Sequence changes in an antibody Fv designed against a P-II family nitrogen regulator

The target was a P-II family nitrogen regulator from a Gammaproteobacteria bacterium.

Target sequence: MADKENIMVFCKITAIIRPEKLEAVEDVLKQKKVRGMTVSKVKGFGEYANFYTSDWLCTHVRVEVFAEAERGEEYAAAIMQAAYTGVEGDGIVAVSPVQSVYHVRLQKKCDRQPC

Starting Fv, numbered sequentially along each chain: VH: QVQLQESGPGLVKPSETLSLTCTVSGGSISSGLNLWGWIRQPPGKGLEWIGSILLEIMTIYNPSLKSRVTISVDTSKNQFSLKMNSMTAADTAVYYCARDRDEDSDEINLFESHYFQYWGQGTLVTVSS VL: QSALTQPPSVSGAPGQRVAISCTGSSAFIDADFYVHWYQQLPRTAPKLLIYGNSNRPSGVPDRFSGSQSGTSASLVITGLQPEDEADYFCQSRDSSERKEVFGTGTKVTVL

Co-folded model of the target and the binder:
Amino acid sequence: MADKENIMVFCKITAIIRPEKLEAVEDVLKQKKVRGMTVSKVKGFGEYANFYTSDWLCTHVRVEVFAEAERGEEYAAAIMQAAYTGVEGDGIVAVSPVQSVYHVRLQKKCDRQPC
Amino acid sequence: QVQLQESGPGLVKPSETLSLTCTVSGGSISSGLNLWGWIRQPPGKGLEWIGSILLEIMTIYNPSLKSRVTISVDTSKNQFSLKMNSMTAADTAVYYCARDRDEDSDEINLFESHYFQYWGQGTLVTVSS
Amino acid sequence: QSALTQPPSVSGAPGQRVAISCTGSSAFIDADFYVHWYQQLPRTAPKLLIYGNSNRPSGVPDRFSGSQSGTSASLVITGLQPEDEADYFCQSRDSSERKEVFGTGTKVTVL
């Protein structure tokens, strides 16, 4: 039990949310001093978005944040609350364990805080 | 290679609305996740960022101009546009459209300052009666 | 109200080295202080010279280089040539206002 927790130093938060909620999510993560927030465009996925039409009716964004493992649930909850509308298609937020993170520019392994 | 060209009136009366269009060629406005921006420069002065649009996701405006500026996109014409209400003599400037980064991208880091790789030639807009 | 301060002018003879500073307040720090540099020849649009402190776009000569330390950044031109006579602007983001800001500008004169 304790050894497994010591192995998981980092996590990744992945959110698929409505584009119009991106600014609110950015604001809350900025207030929490998150250092990096990567955004990409995604199309159609299950009941969270429609992926069967060629016109891409349900465009969402994917937000990715690397963080300390102990902050993962806090950041996920903040994103969930900021992106909420109550209507089908609001999206999902996932927390994944990350075994290690490396600085490409510094050519070294990240120690306790992600890059 | 991506090229940008501004078009619109060179003269606008005080209190009226400026409407400019940027036509993109040598690439598609919708092929990547890129920022398309408007920047202005009063004659003999420095550059002022007006705003940028991230297609289908969000528009980011200079807070000092936000109340009177709208940026929009027409993907079928491969164009994006600037509207600025309530023009005054202080708005006389060369207006540039621009695109970020050299290559198309499917990702963007919103916490980093964005830079402009491609610029239009600029169009002078004069505000006078 | 944030500003990126540059010297109004610098000068050098052909072949010499000139440096242009760009100094901002702490409002320009996100994760890191990232500064971009533009050259503007008379009556032309700005041209990107340096992005992300030190990266040169394709087609920019290696005599142009950039660096950053703290809230200050520098553009260095070595082997100064007559065609380098232009205005130079830095750019960075005011993170507190979510606003891209250009520096006050520096006129480079080739003697």

All structures and outcomes described here were computational predictions, not laboratory measurements.

1. The first variant combined heavy Ile108Phe and Asn109Pro with light Ala31Val, and was predicted to be neutral. In CDR-H3, Phe108 kept the backbone hydrogen bond to target Val39, while Pro109, like the asparagine, only grazed the target. In CDR-L1, Val31 packed against target Arg35, but heavy Glu107 and light Arg93 came near like charges on target Glu64 and Lys30. These effects may have cancelled, and the starting design remained the template.

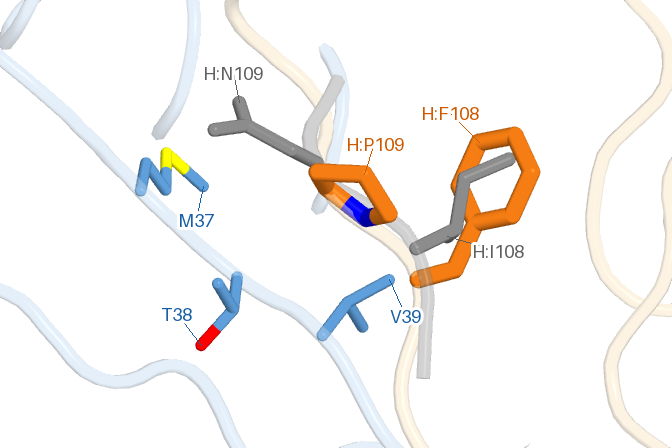
Heavy Ile108Phe and Asn109Pro beside target Met37, Thr38 and Val39, with old side chains in gray, new ones in orange and target residues in blue. Dashes in these pictures mark polar contacts in a single prediction; the text follows the consensus of the predictions, so the two can differ.

2. Heavy Glu107Tyr and Phe111Lys together caused a large predicted loss, leaving no reliable binding mode. Both lay in CDR-H3. Glu107 had rested on target Thr38, whereas Phe111 had nestled among target Glu26, Leu29, Lys30 and the stretch from Val34 to Met37. A charged lysine probably suited this partly hydrophobic site poorly, although neither swap was tested alone. Both were dropped.

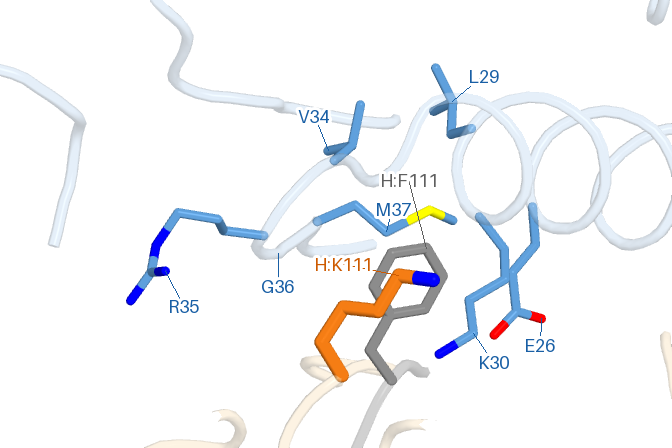
Heavy Phe111Lys with target Glu26, Leu29, Lys30 and Val34 to Met37.

3. With heavy Leu55Gln, the modelled interface improved. The CDR-H2 leucine had made no stable contact, but the glutamine hydrogen-bonded to target Lys41, plausibly because its amide offered an acceptor that leucine lacked. Heavy Asn109 also gained a hydrogen bond to the backbone of target Met37, while light Arg98 lost its salt bridge to target Glu23. This variant became the template.

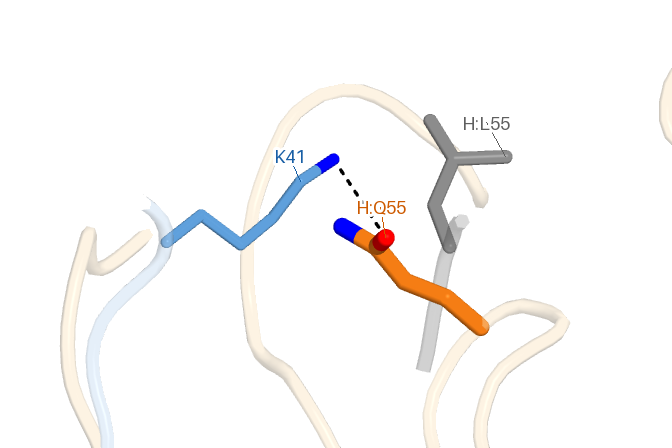
Heavy Leu55Gln beside target Lys41.

4. Light Arg98Tyr was predicted to be beneficial. The CDR-L3 arginine had formed a salt bridge with target Glu26 while also lying against target Lys30. Tyrosine gave up the bridge and kept the packing on Lys30. An uncharged ring may have been a better neighbour for that lysine than another positive charge. The swap was carried forward.

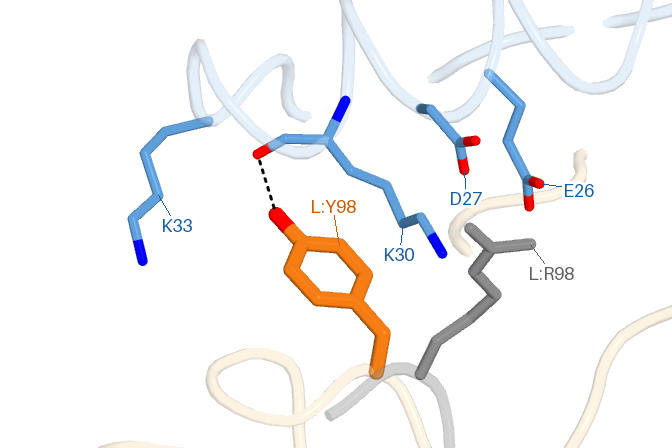
Light Arg98Tyr with target Glu26, Asp27, Lys30 and Lys33.

5. Heavy Thr59Val left the modelled interface essentially unchanged. The CDR-H2 threonine had only brushed target Glu23, and valine made no lasting contact, suggesting that the hydroxyl contributed little. The template kept threonine.

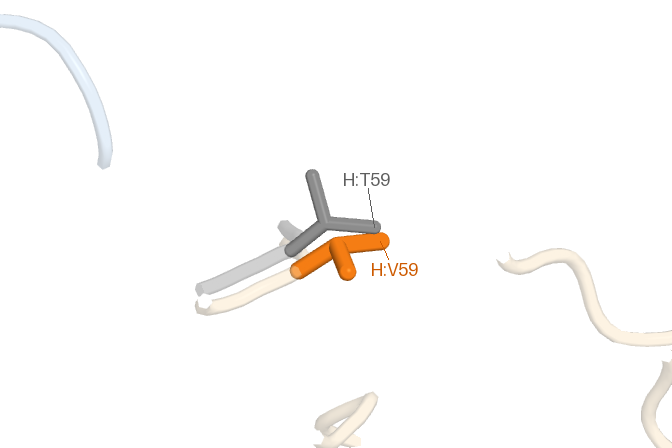
Heavy Thr59Val, with no target residue near enough to be drawn.

6. When heavy Ile108Leu was paired with light Asp32Trp, the modelled interface deteriorated sharply. Leu108 preserved the backbone bond to target Val39. In CDR-L1, Trp32 packed on target Arg35 and Cys115 and hydrogen-bonded to the Arg35 backbone, but the aspartate's salt bridge to that arginine was gone. Losing the charge pair was a plausible cause, though a cost from Leu108 could not be excluded. Neither swap was kept.

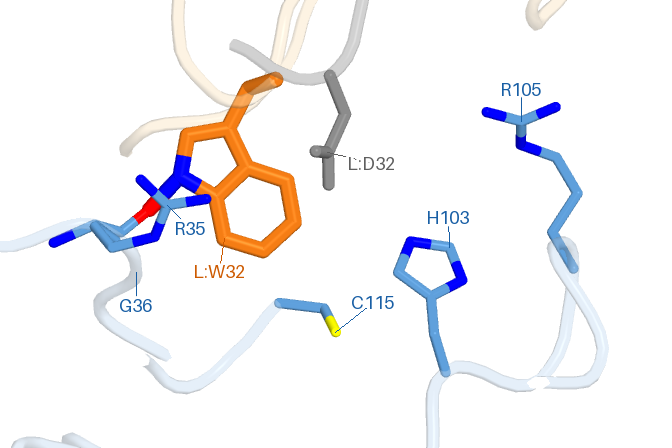
Light Asp32Trp with target Arg35, Gly36, His103, Arg105 and Cys115.

7. Light Tyr34Thr was predicted to make little difference. The CDR-L1 tyrosine had packed against target Arg105, and the shorter threonine lost that contact. Light Asp32, however, gained a salt bridge to the same arginine, which may have compensated. The template was unchanged.

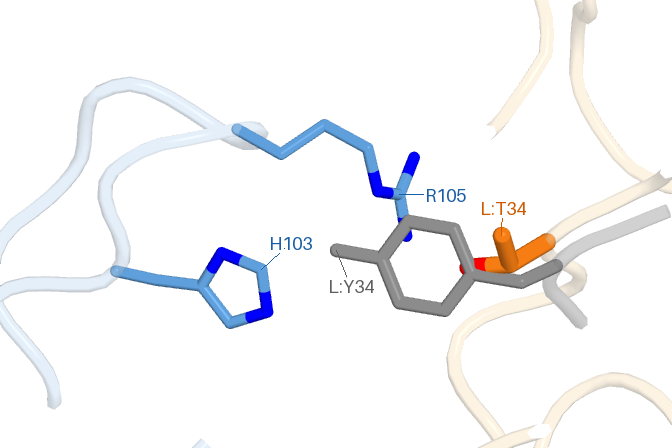
Light Tyr34Thr near target His103 and Arg105.

8. A large predicted loss followed heavy Ile60Val and Phe111Val, and the Fv could no longer be placed confidently. Ile60, in CDR-H2, had scarcely reached target Glu26, so Phe111 was the likelier source. Valine retained hydrophobicity but was probably too small to span the site between the target's helix and its Val34 to Met37 segment. The variant was discarded.

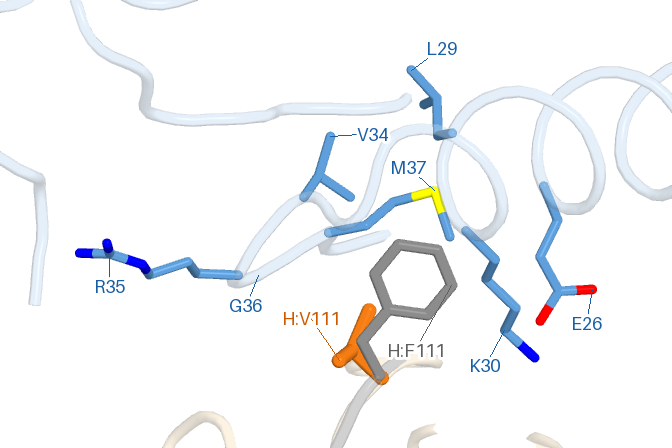
Heavy Phe111Val with target Glu26, Leu29, Lys30 and Val34 to Met37.

9. Heavy Ile57Leu and Asp106Glu yielded a predicted gain. In CDR-H2, Leu57 kept the packing on target Pro19 and Leu22 and also reached target Val61, perhaps because its different branching fitted this hydrophobic patch better. In CDR-H3, Glu106 remained as marginal to target Val39, Ser40 and Lys41 as the aspartate had been. The two contributions were not separated, and both swaps entered the template.

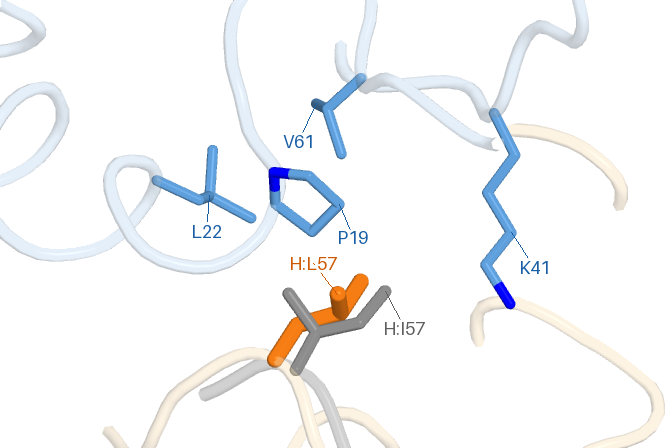
Heavy Ile57Leu with target Pro19, Leu22, Lys41 and Val61.

10. The modelled interface improved with heavy Met58Leu, light Asp30Glu and light Ala31Glu. In CDR-H2, Leu58 still packed on target Leu22 and Glu23, though no longer on Glu26. In CDR-L1, Asp30 had only skimmed target Arg35, whereas Glu30 packed on target Leu106 and made a backbone hydrogen bond to Arg105. Glu31 kept the alanine's contacts with target His103 and Cys115, lost its bond to Arg105, and added packing on His103 and Leu106 and a salt bridge to Lys108. Heavy Thr59 and light Phe33 gained backbone hydrogen bonds to target Glu23 and Arg105, respectively. Long acidic side chains appeared to suit the target's basic C-terminal region, although no swap could be credited individually. All three were carried forward.

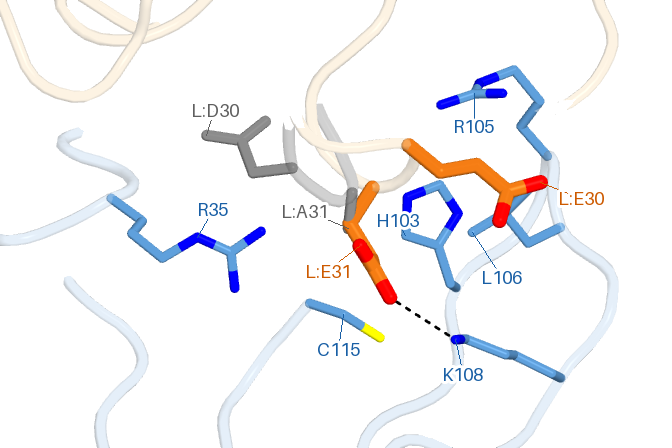
Light Ala31Glu and Asp30Glu with target Arg35, His103, Arg105, Leu106, Lys108 and Cys115.

11. Heavy Leu57Ile and Phe111Trp, together with light Pro57Ala, were predicted to be strongly deleterious. Trp111 contacted target Gly36, Met37 and Phe66 but abandoned the helix residues Glu26, Leu29 and Lys30, suggesting that the larger ring could not sit where phenylalanine had. Heavy Ile57 lost its packing on target Pro19, and light position 57, in CDR-L2, had no stable contact with either side chain. The template was retained.

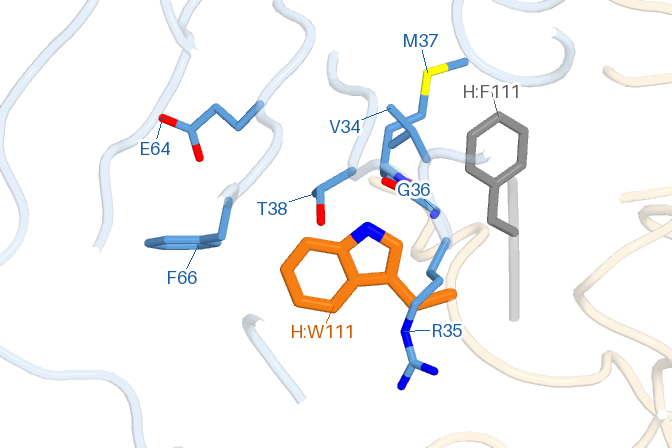
Heavy Phe111Trp with target Val34 to Thr38, Glu64 and Phe66.

12. Combining heavy Leu33Lys, heavy Thr59Tyr and light Phe33Met produced a severe predicted loss, with no dependable placement of the Fv. Heavy Leu33, in CDR-H1, had packed on target Ser40 and Lys41, so a lysine there may have met charge repulsion. The other two positions had made backbone hydrogen bonds to target Glu23 and Arg105. The cause remained unresolved, and none of the swaps was adopted.

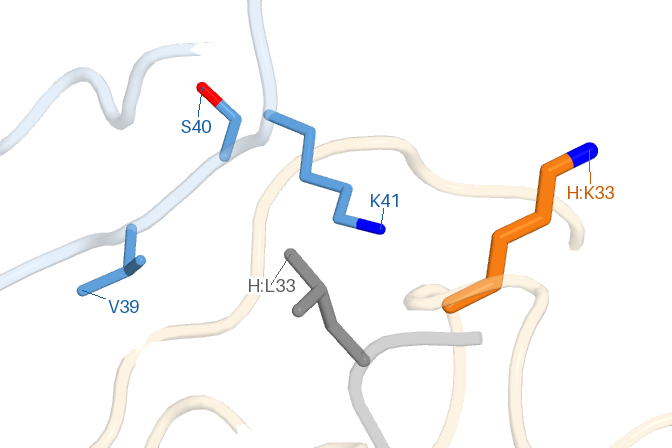
Heavy Leu33Lys beside target Val39, Ser40 and Lys41.

13. With heavy Leu110Pro, heavy Phe111Val and light Tyr34His, the modelled interface deteriorated greatly. Pro110 still packed on target Met37 and Val39, but the backbone hydrogen bond to Met37 disappeared, consistent with proline's lack of an amide hydrogen. Val111 reached only target Lys30 and Gly36. Light His34 added a hydrogen bond to target Arg105, apparently too little to offset the changes in CDR-H3. The variant was set aside.

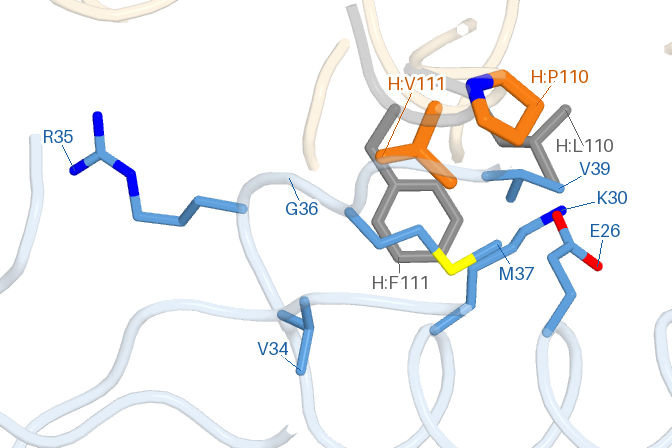
Heavy Phe111Val and Leu110Pro with target Glu26, Lys30, Val34 to Met37 and Val39.

14. Light Phe33His, Tyr34Asp and Asn53Asp were jointly predicted to be neutral. Asp34 replaced packing on target Arg105 with a salt bridge, and Asp53, in CDR-L2, turned a faint contact with that arginine into another. However, His33 lost the backbone bond to Arg105, and light Glu30 and Glu31 lost packing on target Leu106 and His103. The new charge pairs may merely have balanced these losses, and the template stood.

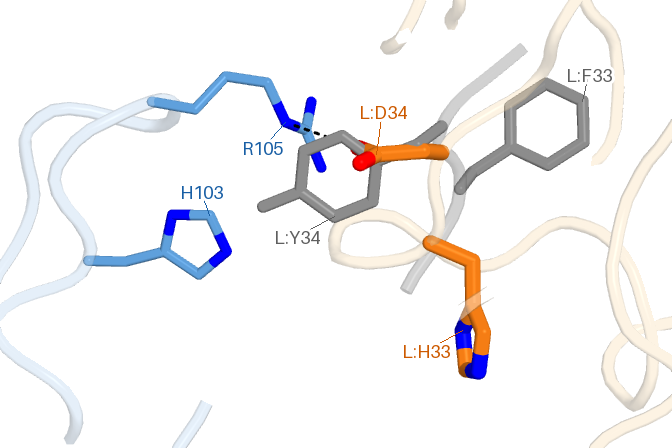
Light Tyr34Asp and Phe33His near target His103 and Arg105.

15. Heavy Leu33Pro, heavy Ile108Thr and light Phe33Lys gave a large predicted loss. Pro33 no longer packed on target Ser40 and Lys41, while Thr108 kept the backbone bond to target Val39. Light Lys33 lost the bond to target Arg105 and brought a positive charge close to target Arg35. Lost packing and repulsion could both have contributed, and the swaps were rejected.

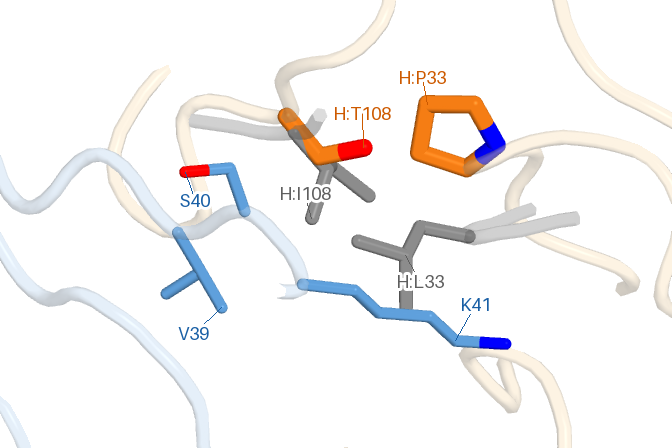
Heavy Ile108Thr and Leu33Pro with target Val39, Ser40 and Lys41.

16. Heavy Glu106Gln, heavy Ile108Ser and light Tyr34Trp were predicted to be highly deleterious. Their own contacts offered little explanation: Gln106 remained peripheral, Ser108 kept the backbone bond to target Val39, and Trp34 still packed on target Arg105. Elsewhere, heavy Leu58, Thr59 and Asn109 lost contacts with target Leu22, Glu23 and Met37, respectively, which suggested a wider shift in the interface. The template was kept.

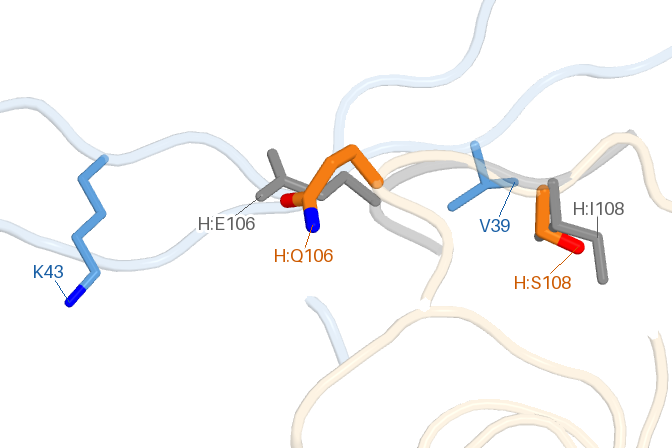
Heavy Ile108Ser and Glu106Gln with target Val39 and Lys43.

The best design was variant 10, whose interface was confidently modelled and predicted to be far better than that of the starting Fv. It carried heavy Leu55Gln, Ile57Leu, Met58Leu and Asp106Glu, and light Asp30Glu, Ala31Glu and Arg98Tyr.

Final sequence: VH: QVQLQESGPGLVKPSETLSLTCTVSGGSISSGLNLWGWIRQPPGKGLEWIGSILQELLTIYNPSLKSRVTISVDTSKNQFSLKMNSMTAADTAVYYCARDRDEDSEEINLFESHYFQYWGQGTLVTVSS VL: QSALTQPPSVSGAPGQRVAISCTGSSAFIEEDFYVHWYQQLPRTAPKLLIYGNSNRPSGVPDRFSGSQSGTSASLVITGLQPEDEADYFCQSRDSSEYKEVFGTGTKVTVL

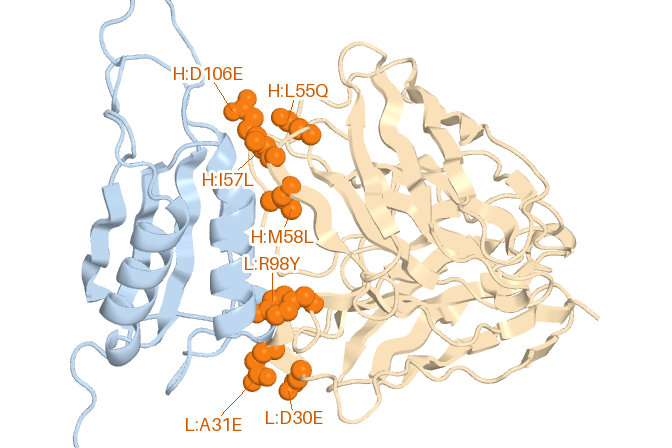
The whole final complex, with the target in pale blue, the binder in pale orange and side chains that differ from the start as orange spheres.

Overall, the predictions favored an interface centred on CDR-H3, with heavy Ile108 and Leu110 pairing backbone to backbone with target Val39 and Met37, and heavy Phe111 lying between the target's helix and its Val34 to Met37 segment. Around this core they favored leucines at heavy 57 and 58 against target Leu22, a leucine at heavy 33 on target Ser40 and Lys41, and a hydrogen-bonding glutamine at heavy 55. On the light chain they favored acidic residues at 30 to 32, facing the region around target Arg35, Arg105 and Lys108, and an uncharged tyrosine at 98 beside target Lys30. Heavy 59 and light 34 tolerated some change, and extra salt bridges to target Arg105 brought no net predicted gain.

The changes to avoid were inferred from combined swaps and were therefore less certain. Every variant that replaced heavy Phe111, whether with a charged, smaller or larger residue, showed a large predicted loss. So did those with proline at heavy 33 or 110, lysine at position 33 of either chain, a small polar residue at heavy 108, or tryptophan in place of light Asp32.